Designing a minibinder for a Woesearchaeota zinc ribbon protein

This site asks a binder to cover exposed aromatic rings while accommodating the arginines, lysines and amide side chains scattered among them. It belongs to a zinc ribbon domain-containing protein from a Candidatus Woesearchaeota archaeon, and the binder is a helical miniprotein of 92 residues. Every structure and binding outcome here is a computer model's prediction, not a measurement.

Target sequence: MRVEYKQKCVRCKKNFVIVTRNTPYPTCHECQKGQMEKEITDPEMKKFFDIPEKFYTENQFLRNIKISYARYGQLTEKQRSAFEKTVIKMKEAKE

Starting binder: GKRRISRRARFYAEDTFSIIIGLLDNDEADDDEIYDIWEQAAKALGVDPDEAKGYLEEMIEALKRIFEEEDEEALERLREIFRKFLEFIANQ

The two are predicted to dock like this:
């Protein structure tokens, strides 16, 4: 697993984004939160995205998958798997 | 350029590419999914998906060099390609 470090958000140039490699467009939670505020009505997907808010604050990939769902109304199997694996890694890293 | 593209359209394009970057970085998508995401974004932005595909191909090539070789020139090249894509959007 790569070492975590911070890059400055390209939109606000104030907040930092945790990354494991040089990311071209690091974007912080505050700059993306408006795109994630759409209420999720599907009970299965509501549960799927029901993870600690801190994980969304710290991880742009999790935010991007939630935004993708908001746009298209569904996720592919690979997108679901990537999200779940990331959440597991973050839960384990908290220890 | 920048005055013709809305902030909403620019951020939409950025977030779309960020989704693609994340899927590639996690090795959790095949090429068809990546190009489908980009094609849908091109349609939403009102641009020709076939022309948009060319921009994505170049950006993915640069991205691979960034991830595999930490190539600072590739990062600058990617940013230039994306800027040209934004200009392409603005001129539609």
């Amino acid at each position: 697993m790569r070492v975590e470090y911070k890059q400055k958000c390209v939109r606000c140039k104030k907040n930092f984004v945790i990354v494991t490699r040089n990311t071209p467009y690091p974007t912080c939670h505050e700059c993306q939160k408006g795109q994630m505020e759409k209420e999720i009505t599907d009970p299965e997907m509501k549960k799927f995205f029901d993870i600690p808010e801190k994980f969304y604050t710290e991880n742009q990939f999790l935010r991007n998958i939630k935004i993708s769902y908001a746009r298209y109304g569904q996720l592919t199997e690979k997108q679901r798997s990537a999200f779940e694996k990331t959440v597991i890694k973050m839960k384990e890293a908290k220890e | 350029g920048k005055r013709r593209i809305s902030r909403r359209a620019r951020f939409y394009a950025e977030d779309t590419f960020s989704i693609i970057i994340g899927l590639l970085d996690n090795d959790e998508a095949d090429d068809d999914e990546i190009y489908d995401i980009w094609e849908q974004a091109a349609k939403a932005l009102g641009v020709d998906p076939d022309e948009a595909k060319g921009y994505l191909e170049e950006m993915i090539e640069a991205l691979k060099r960034i991830f595999e070789e930490e190539d600072e020139e590739a990062l600058e090249r990617l940013r230039e390609i994306f800027r040209k894509f934004l200009e392409f959007i603005a001129n539609q």

Each variant is built on the incumbent, the best design so far, and compared with it. Edits are always to the binder.

The first variant changes Ile20 to Leu, Asp25 to Glu and Gln40 to Met. Ile20 has no steady partner, Asp25 forms salt bridges with target Arg2 and Arg21, and Gln40 rests on target Tyr72. It ranks worse. Glu25 keeps target Arg2 but trades Arg21 for Asn22, while the other two positions behave as before. No single cause stands out.

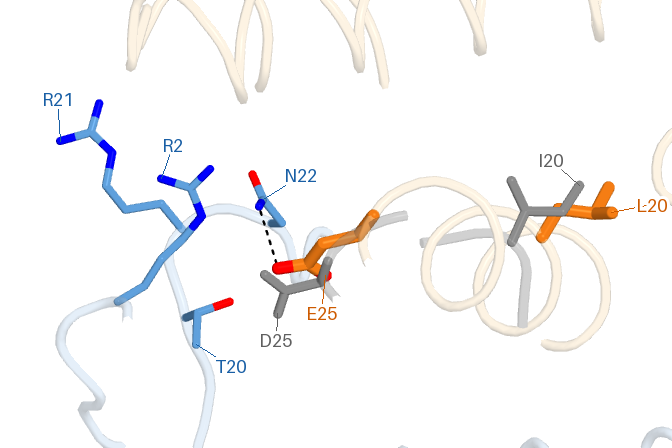
Asp25 to Glu and Ile20 to Leu with target Arg2, Arg21 and Asn22, with old side chains in gray, new ones in orange and target residues in blue. The close-ups each come from a single predicted structure, whose polar contacts are dashed; the description keeps to bonds found in a majority of the models.

Next come Phe11 to Tyr and Ala29 to Ser. Phe11 lies against target Arg11, with a backbone hydrogen bond, and Ala29 grazes target Lys78. Computed binding is about level, so neither edit is kept. Both new residues repeat the old contacts, suggesting that the hydroxyls add little.

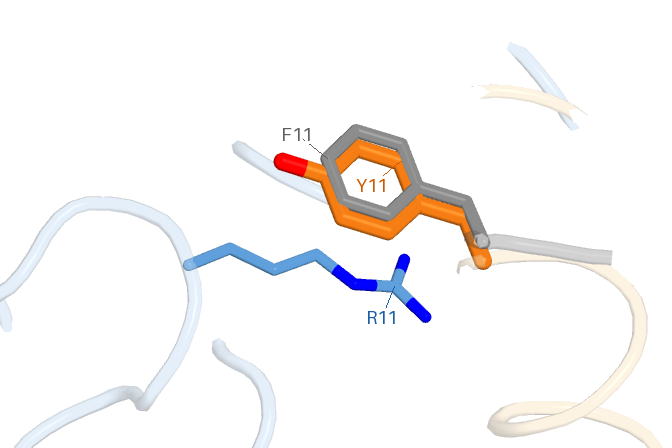
Phe11 to Tyr beside target Arg11.

Phe11 to Tyr is then paired with Asp30 to Thr, which replaces an acid bridged to target Lys78. This is a poorer predicted binder. Thr30 has no lasting contact, and Tyr11 loses the backbone hydrogen bond. Since the tyrosine is tolerated in the previous variant, the missing salt bridge is the likelier cause.

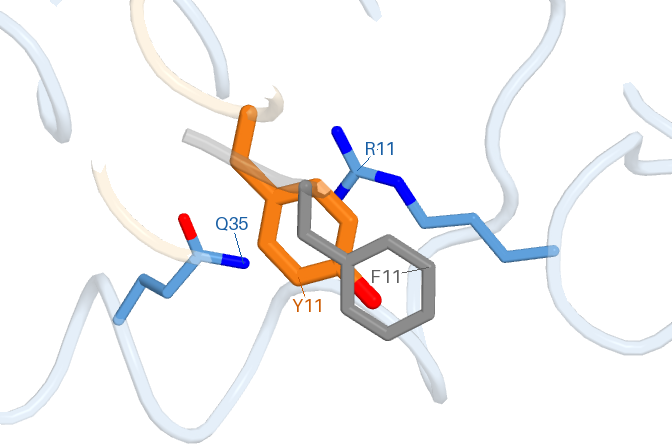
Phe11 to Tyr with target Arg11 and Gln35.

Ser18 to Ala and Arg79 to Trp alter two lightly engaged residues, the first near target Tyr25, Gln60 and Asn64, the second near target Pro24 and Tyr25. Computed binding goes down. Ala18 and Trp79 gain backbone-mediated hydrogen bonds with target Asn64 and Pro24, respectively. Binder Asp25 leaves target Arg21 and binder Glu33 leaves target Lys78, which together may outweigh the gains.

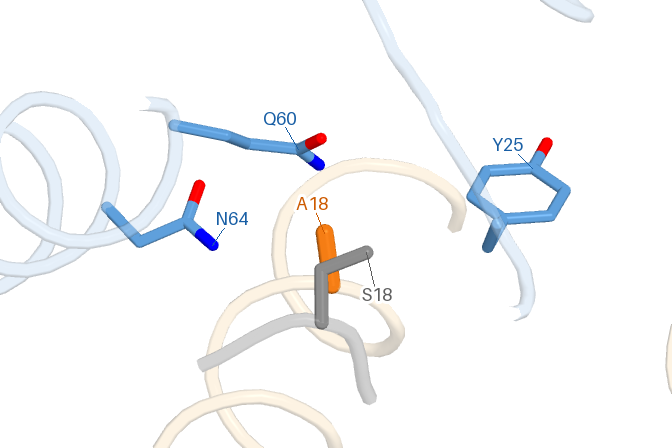
Ser18 to Ala with target Tyr25, Gln60 and Asn64.

Another variant joins Phe11 to Tyr with Glu14 to Gln. Glu14 forms a salt bridge with target Arg11 and leans on target Tyr25. The pair is predicted to be tolerated, without displacing the incumbent. Gln14 still meets the ring and hydrogen bonds to the arginine, so a charge here seems dispensable.

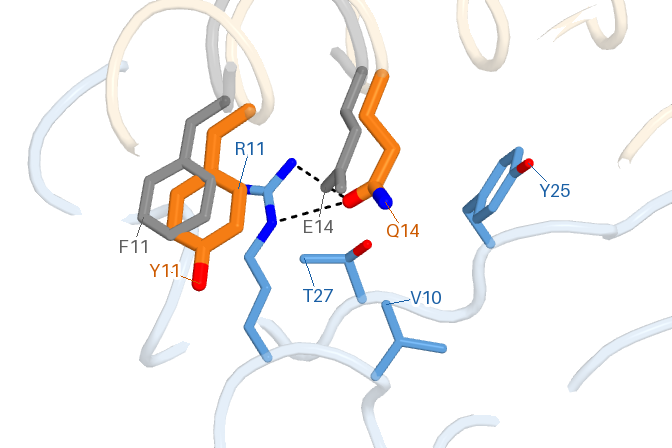
Glu14 to Gln and Phe11 to Tyr with target Arg11 and Tyr25.

Asp25 to Glu returns with Ala29 to Tyr, at positions that respectively bridge target Arg2 and Arg21 and graze target Lys78. The ranking hardly moves, and the starting design stays. Glu25 holds only Arg21, while Tyr29 gains a backbone hydrogen bond with Lys78. In both appearances, glutamate pairs with just one of the arginines, hinting that the shorter aspartate fits between them more neatly.

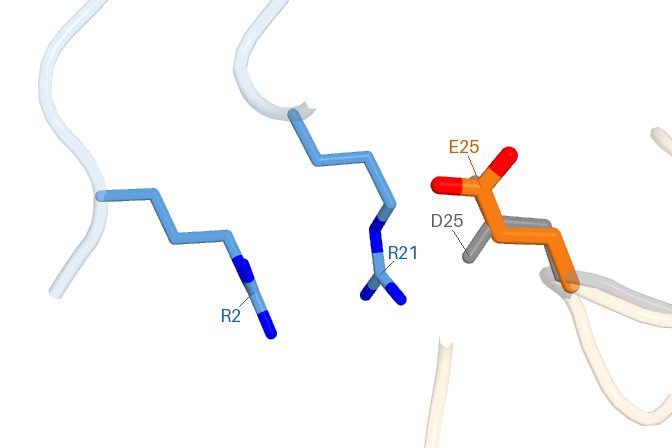
Asp25 to Glu with target Arg2 and Arg21.

Glu14 to Gln is next combined with Phe17 to Leu. Both old residues touch target Tyr25, and Glu14 also pairs with target Arg11. Computed binding goes up, and this becomes the incumbent. Both replacements stay on Tyr25, the salt bridge goes, and binder Tyr12 and Ser18 gain hydrogen bonds to target Tyr72 and Asn64. Given the earlier neutral result with Gln14, the smaller leucine may be helping the first helix settle, though it is not tested alone.

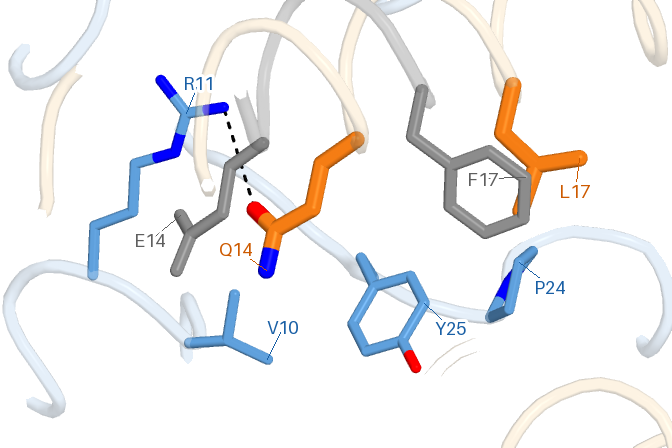
Glu14 to Gln and Phe17 to Leu with target Arg11, Pro24 and Tyr25.

In the fourth helix, Leu75 to Val and Leu78 to Ala shorten two residues that cover target Pro24, with Leu75 also reaching target Arg21. The variant ranks worse. Val75 touches target Asn22 and Pro24, but Ala78 has no steady contact. Thinner nonpolar cover over this loop is a plausible reason.

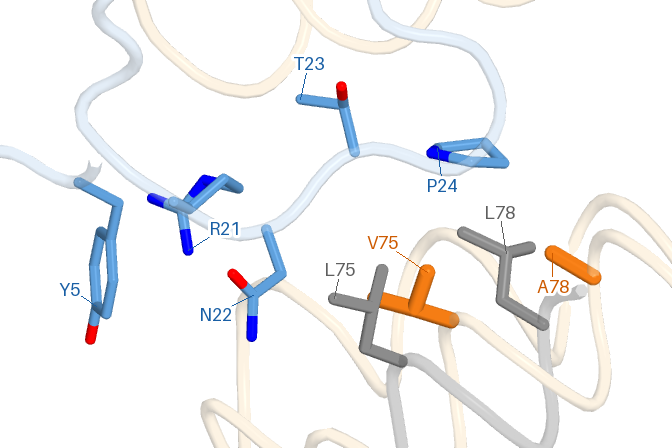
Leu75 to Val and Leu78 to Ala with target Arg21, Asn22 and Pro24.

Gly22 to Pro, Gln40 to Met and Leu75 to Phe come together. Gly22 skims target Phe61, Gln40 meets target Tyr72, and Leu75 lies on target Arg21 and Pro24. Computed binding falls sharply. Pro22 sits against Phe61, Met40 adds target Gln74, and Phe75 swaps Arg21 for target Asn22, while binder Ser18 loses its hydrogen bond. Extra bulk at 75 or the missing amide at 40 could be responsible, but the contacts do not explain so large a drop.

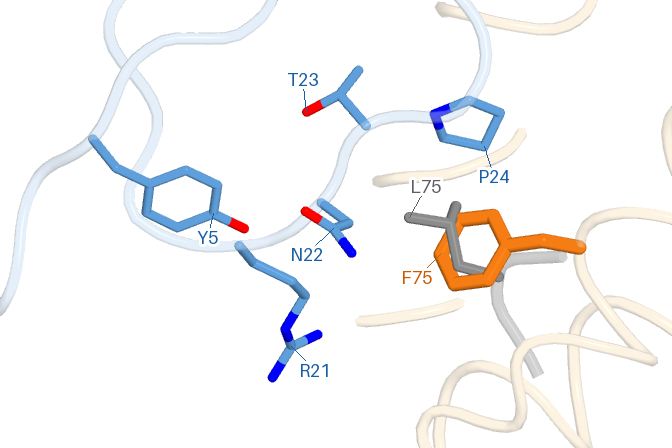
Leu75 to Phe with target Arg21, Asn22 and Pro24.

Phe11 to Tyr now accompanies Tyr12 to Glu. Phe11 sits on target Arg11, while Tyr12 lies against target Arg71 and hydrogen bonds to target Tyr72. This is a better predicted binder, and both edits carry forward. Tyr11 stays on Arg11 without the backbone bond, Glu12 keeps both of its position's contacts, and binder Asp15 gains a salt bridge to Arg71. Tyr11 has brought no gain before, so added negative charge near Arg71 is the likelier explanation.

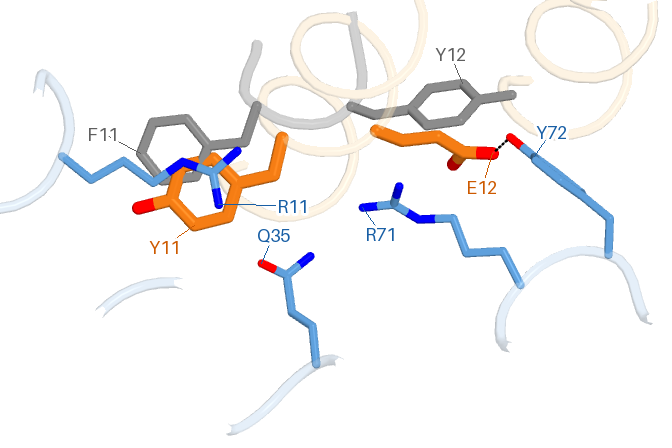
Tyr12 to Glu and Phe11 to Tyr with target Arg11, Arg71 and Tyr72.

The next set is Gly22 to Pro, Glu33 to Asp and Ile66 to Tyr. Gly22 skims target Phe61, Glu33 hydrogen bonds to target Thr76 and the Lys78 backbone, and Ile66 touches target Asn22. The set is predicted to be advantageous and becomes the incumbent. Pro22 spans target Asn22 and Phe61, Asp33 keeps only packing against Lys78, and Tyr66 lies on target Arg21, which regains its salt bridge with binder Asp25. Better packing may offset the lost hydrogen bonds, though no edit can be credited separately. Proline at 22 is evidently not damaging in every setting.

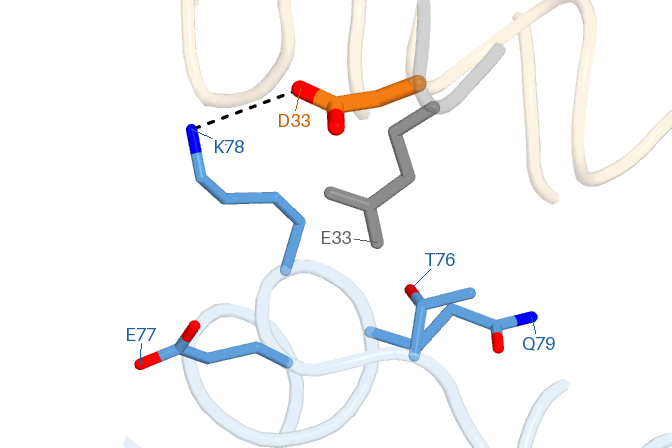
Glu33 to Asp with target Thr76, Lys78 and Gln79.

Ile21 to Met, Asp30 to Thr and Ala44 to His follow. Ile21 contacts target Asn22 and Pro24, Asp30 now has no steady partner, and Ala44 brushes target Tyr72. Computed binding is essentially unchanged, so the incumbent stays. Met21 keeps the same neighbors, His44 rests on Tyr72, and Thr30 remains free. Asp30 probably matters only when it reaches target Lys78.

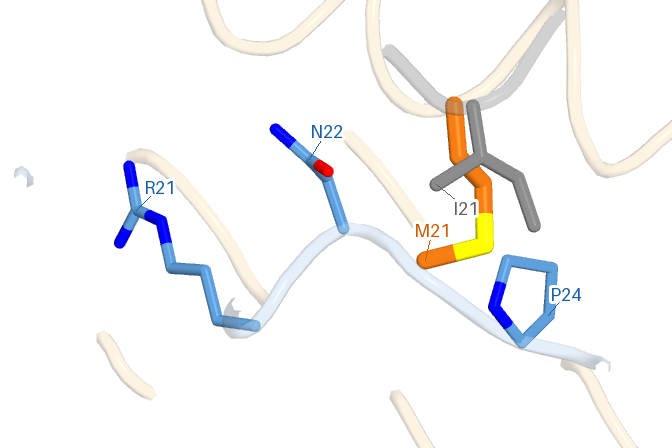
Ile21 to Met with target Arg21, Asn22 and Pro24.

Another variant makes Ile19 to Asn, Ile21 to Phe and Ala41 to Phe. Ile19 nestles against target Asn64 and Ile65, Ile21 against target Asn22 and Pro24, and Ala41 scarcely reaches target Tyr72. By the model, it is less likely to bind. Asn19 hydrogen bonds to target Gln79 and the Asn64 backbone but leaves Ile65, Phe21 leaves Asn22, and Phe41 adds nothing. The new polar bonds may not repay the lost hydrophobic fit.

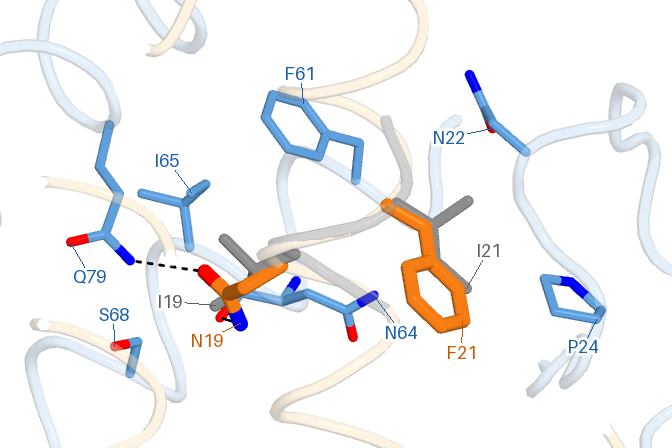
Ile19 to Asn and Ile21 to Phe with target Pro24, Asn64, Ile65 and Gln79.

Asp15 to Pro is tried with Pro22 to Ala. Asp15 bridges target Arg11 and Arg71 and hydrogen bonds to target Gln32 and Gln35, while Pro22 touches target Asn22 and Phe61. The pair is predicted to be damaging. Pro15 merely rests against target Asn64 and Ile67, and Ala22 keeps only Phe61. Losing the carboxylate's polar network is the likely cost, and a proline here may also strain the helix.

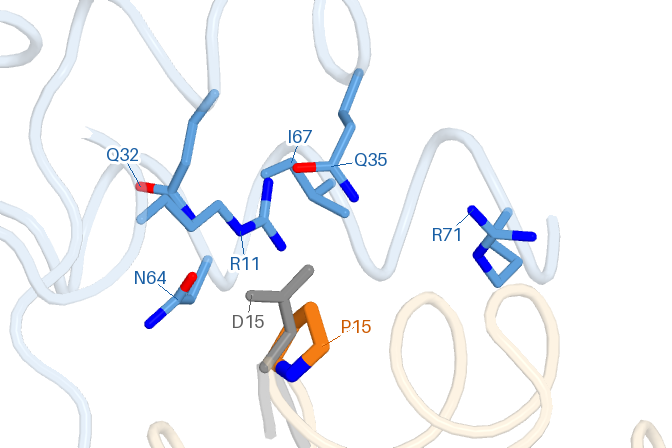
Asp15 to Pro with target Arg11, Gln32, Gln35 and Arg71.

Next are Ile21 to Tyr, Ala41 to Gln and Phe67 to Trp. Ile21 covers target Asn22 and Pro24, Ala41 grazes target Tyr72, and Phe67 holds target Arg21 through packing and a backbone hydrogen bond. The variant ranks worse. Tyr21 trades Asn22 for target Tyr25, Gln41 stays marginal, and Trp67 remains on Arg21. As with Phe21, binder Glu12 and Gln14 lose hydrogen bonds, so a ring at 21 may displace the first helix.

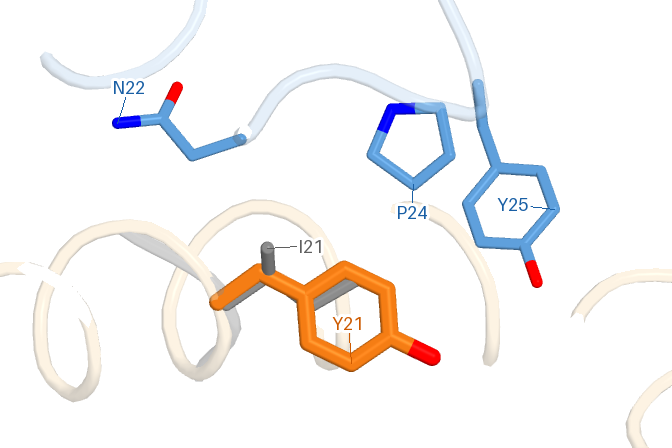
Ile21 to Tyr with target Asn22, Pro24 and Tyr25.

Tyr66 to Lys, Glu70 to Asp and Phe82 to Tyr are made together. Tyr66 lies on target Arg21, Glu70 just reaches it, and Phe82 meets target Tyr25. The result is a far poorer predicted binder. Lys66 makes only glancing contact with the arginine, Asp70 has no steady partner, and Tyr82 stays on Tyr25. Swapping a ring for a positive charge beside Arg21 plausibly hurts, although the other edits may contribute.

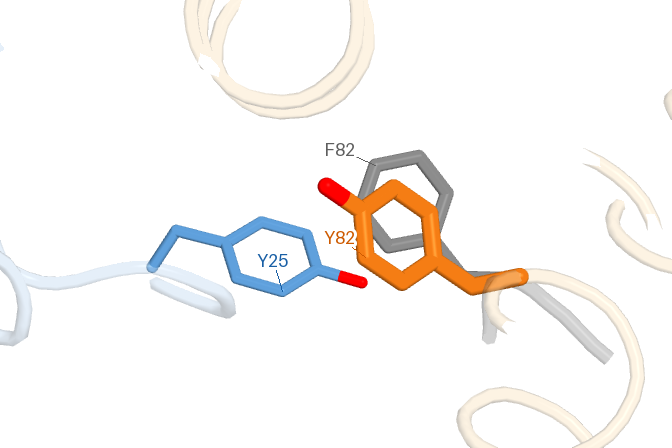
Phe82 to Tyr beside target Tyr25.

Glu12 to Arg, Gln14 to Tyr and Ala29 to Gly form another set. Glu12 contacts target Arg71 and Tyr72, Gln14 target Arg11 and Tyr25, and Ala29 target Lys78. Computed binding goes down. Arg12 keeps its partners but puts like charge beside Arg71, Tyr14 gains target Val10 while losing the hydrogen bond to Arg11, and Gly29 nearly lets go of Lys78. Repulsion and the lost contacts could each play a part.

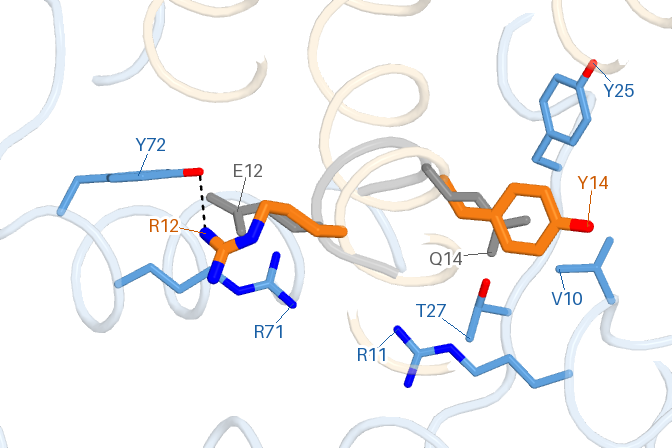
Gln14 to Tyr and Glu12 to Arg with target Val10, Arg11, Tyr25 and Arg71.

The best design overall carries Phe11 to Tyr, Tyr12 to Glu, Glu14 to Gln, Phe17 to Leu, Gly22 to Pro, Glu33 to Asp and Ile66 to Tyr. It ranks far better than the start, and the model is confident in its interface.

Final binder: GKRRISRRARYEAQDTLSIIIPLLDNDEADDDDIYDIWEQAAKALGVDPDEAKGYLEEMIEALKRYFEEEDEEALERLREIFRKFLEFIANQ

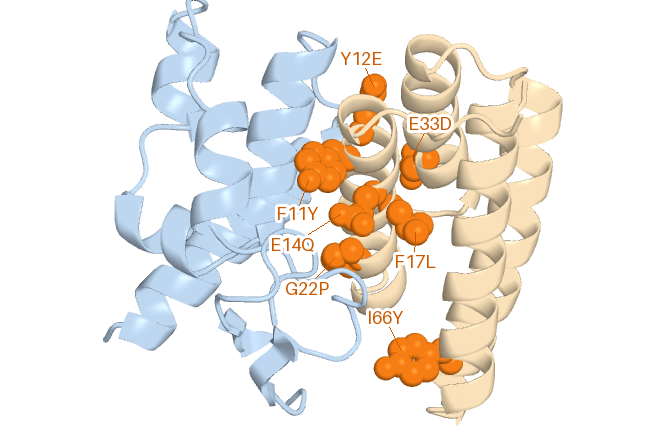
The final complex, with the target in pale blue, the binder in pale orange and side chains that differ from the start as orange spheres.

The predictions favor a binder whose first helix carries most of the interface and offers acids to the target's arginines: Asp15 between target Arg11 and Arg71, Glu12 beside target Arg71, and Asp25 at target Arg2 and Arg21. A neutral amide suffices at binder position 14. Between these polar anchors they favor compact nonpolar side chains, with Leu17 on target Tyr25, Ile19 on target Ile65, Ile21 on target Pro24 and Pro22 on target Phe61. From the later helices, the rings of Tyr66 and Phe67 cover target Arg21, and Phe82 meets target Tyr25.

The predictions disfavor positive charge at binder positions 12 and 66, rings at 21 and 75, asparagine at 19, methionine at 40, shortening the leucines at 75 and 78, and removing the acid at 15, or at 30 while it has a salt bridge. Since every variant combines edits, these preferences are inferences from the combinations tried.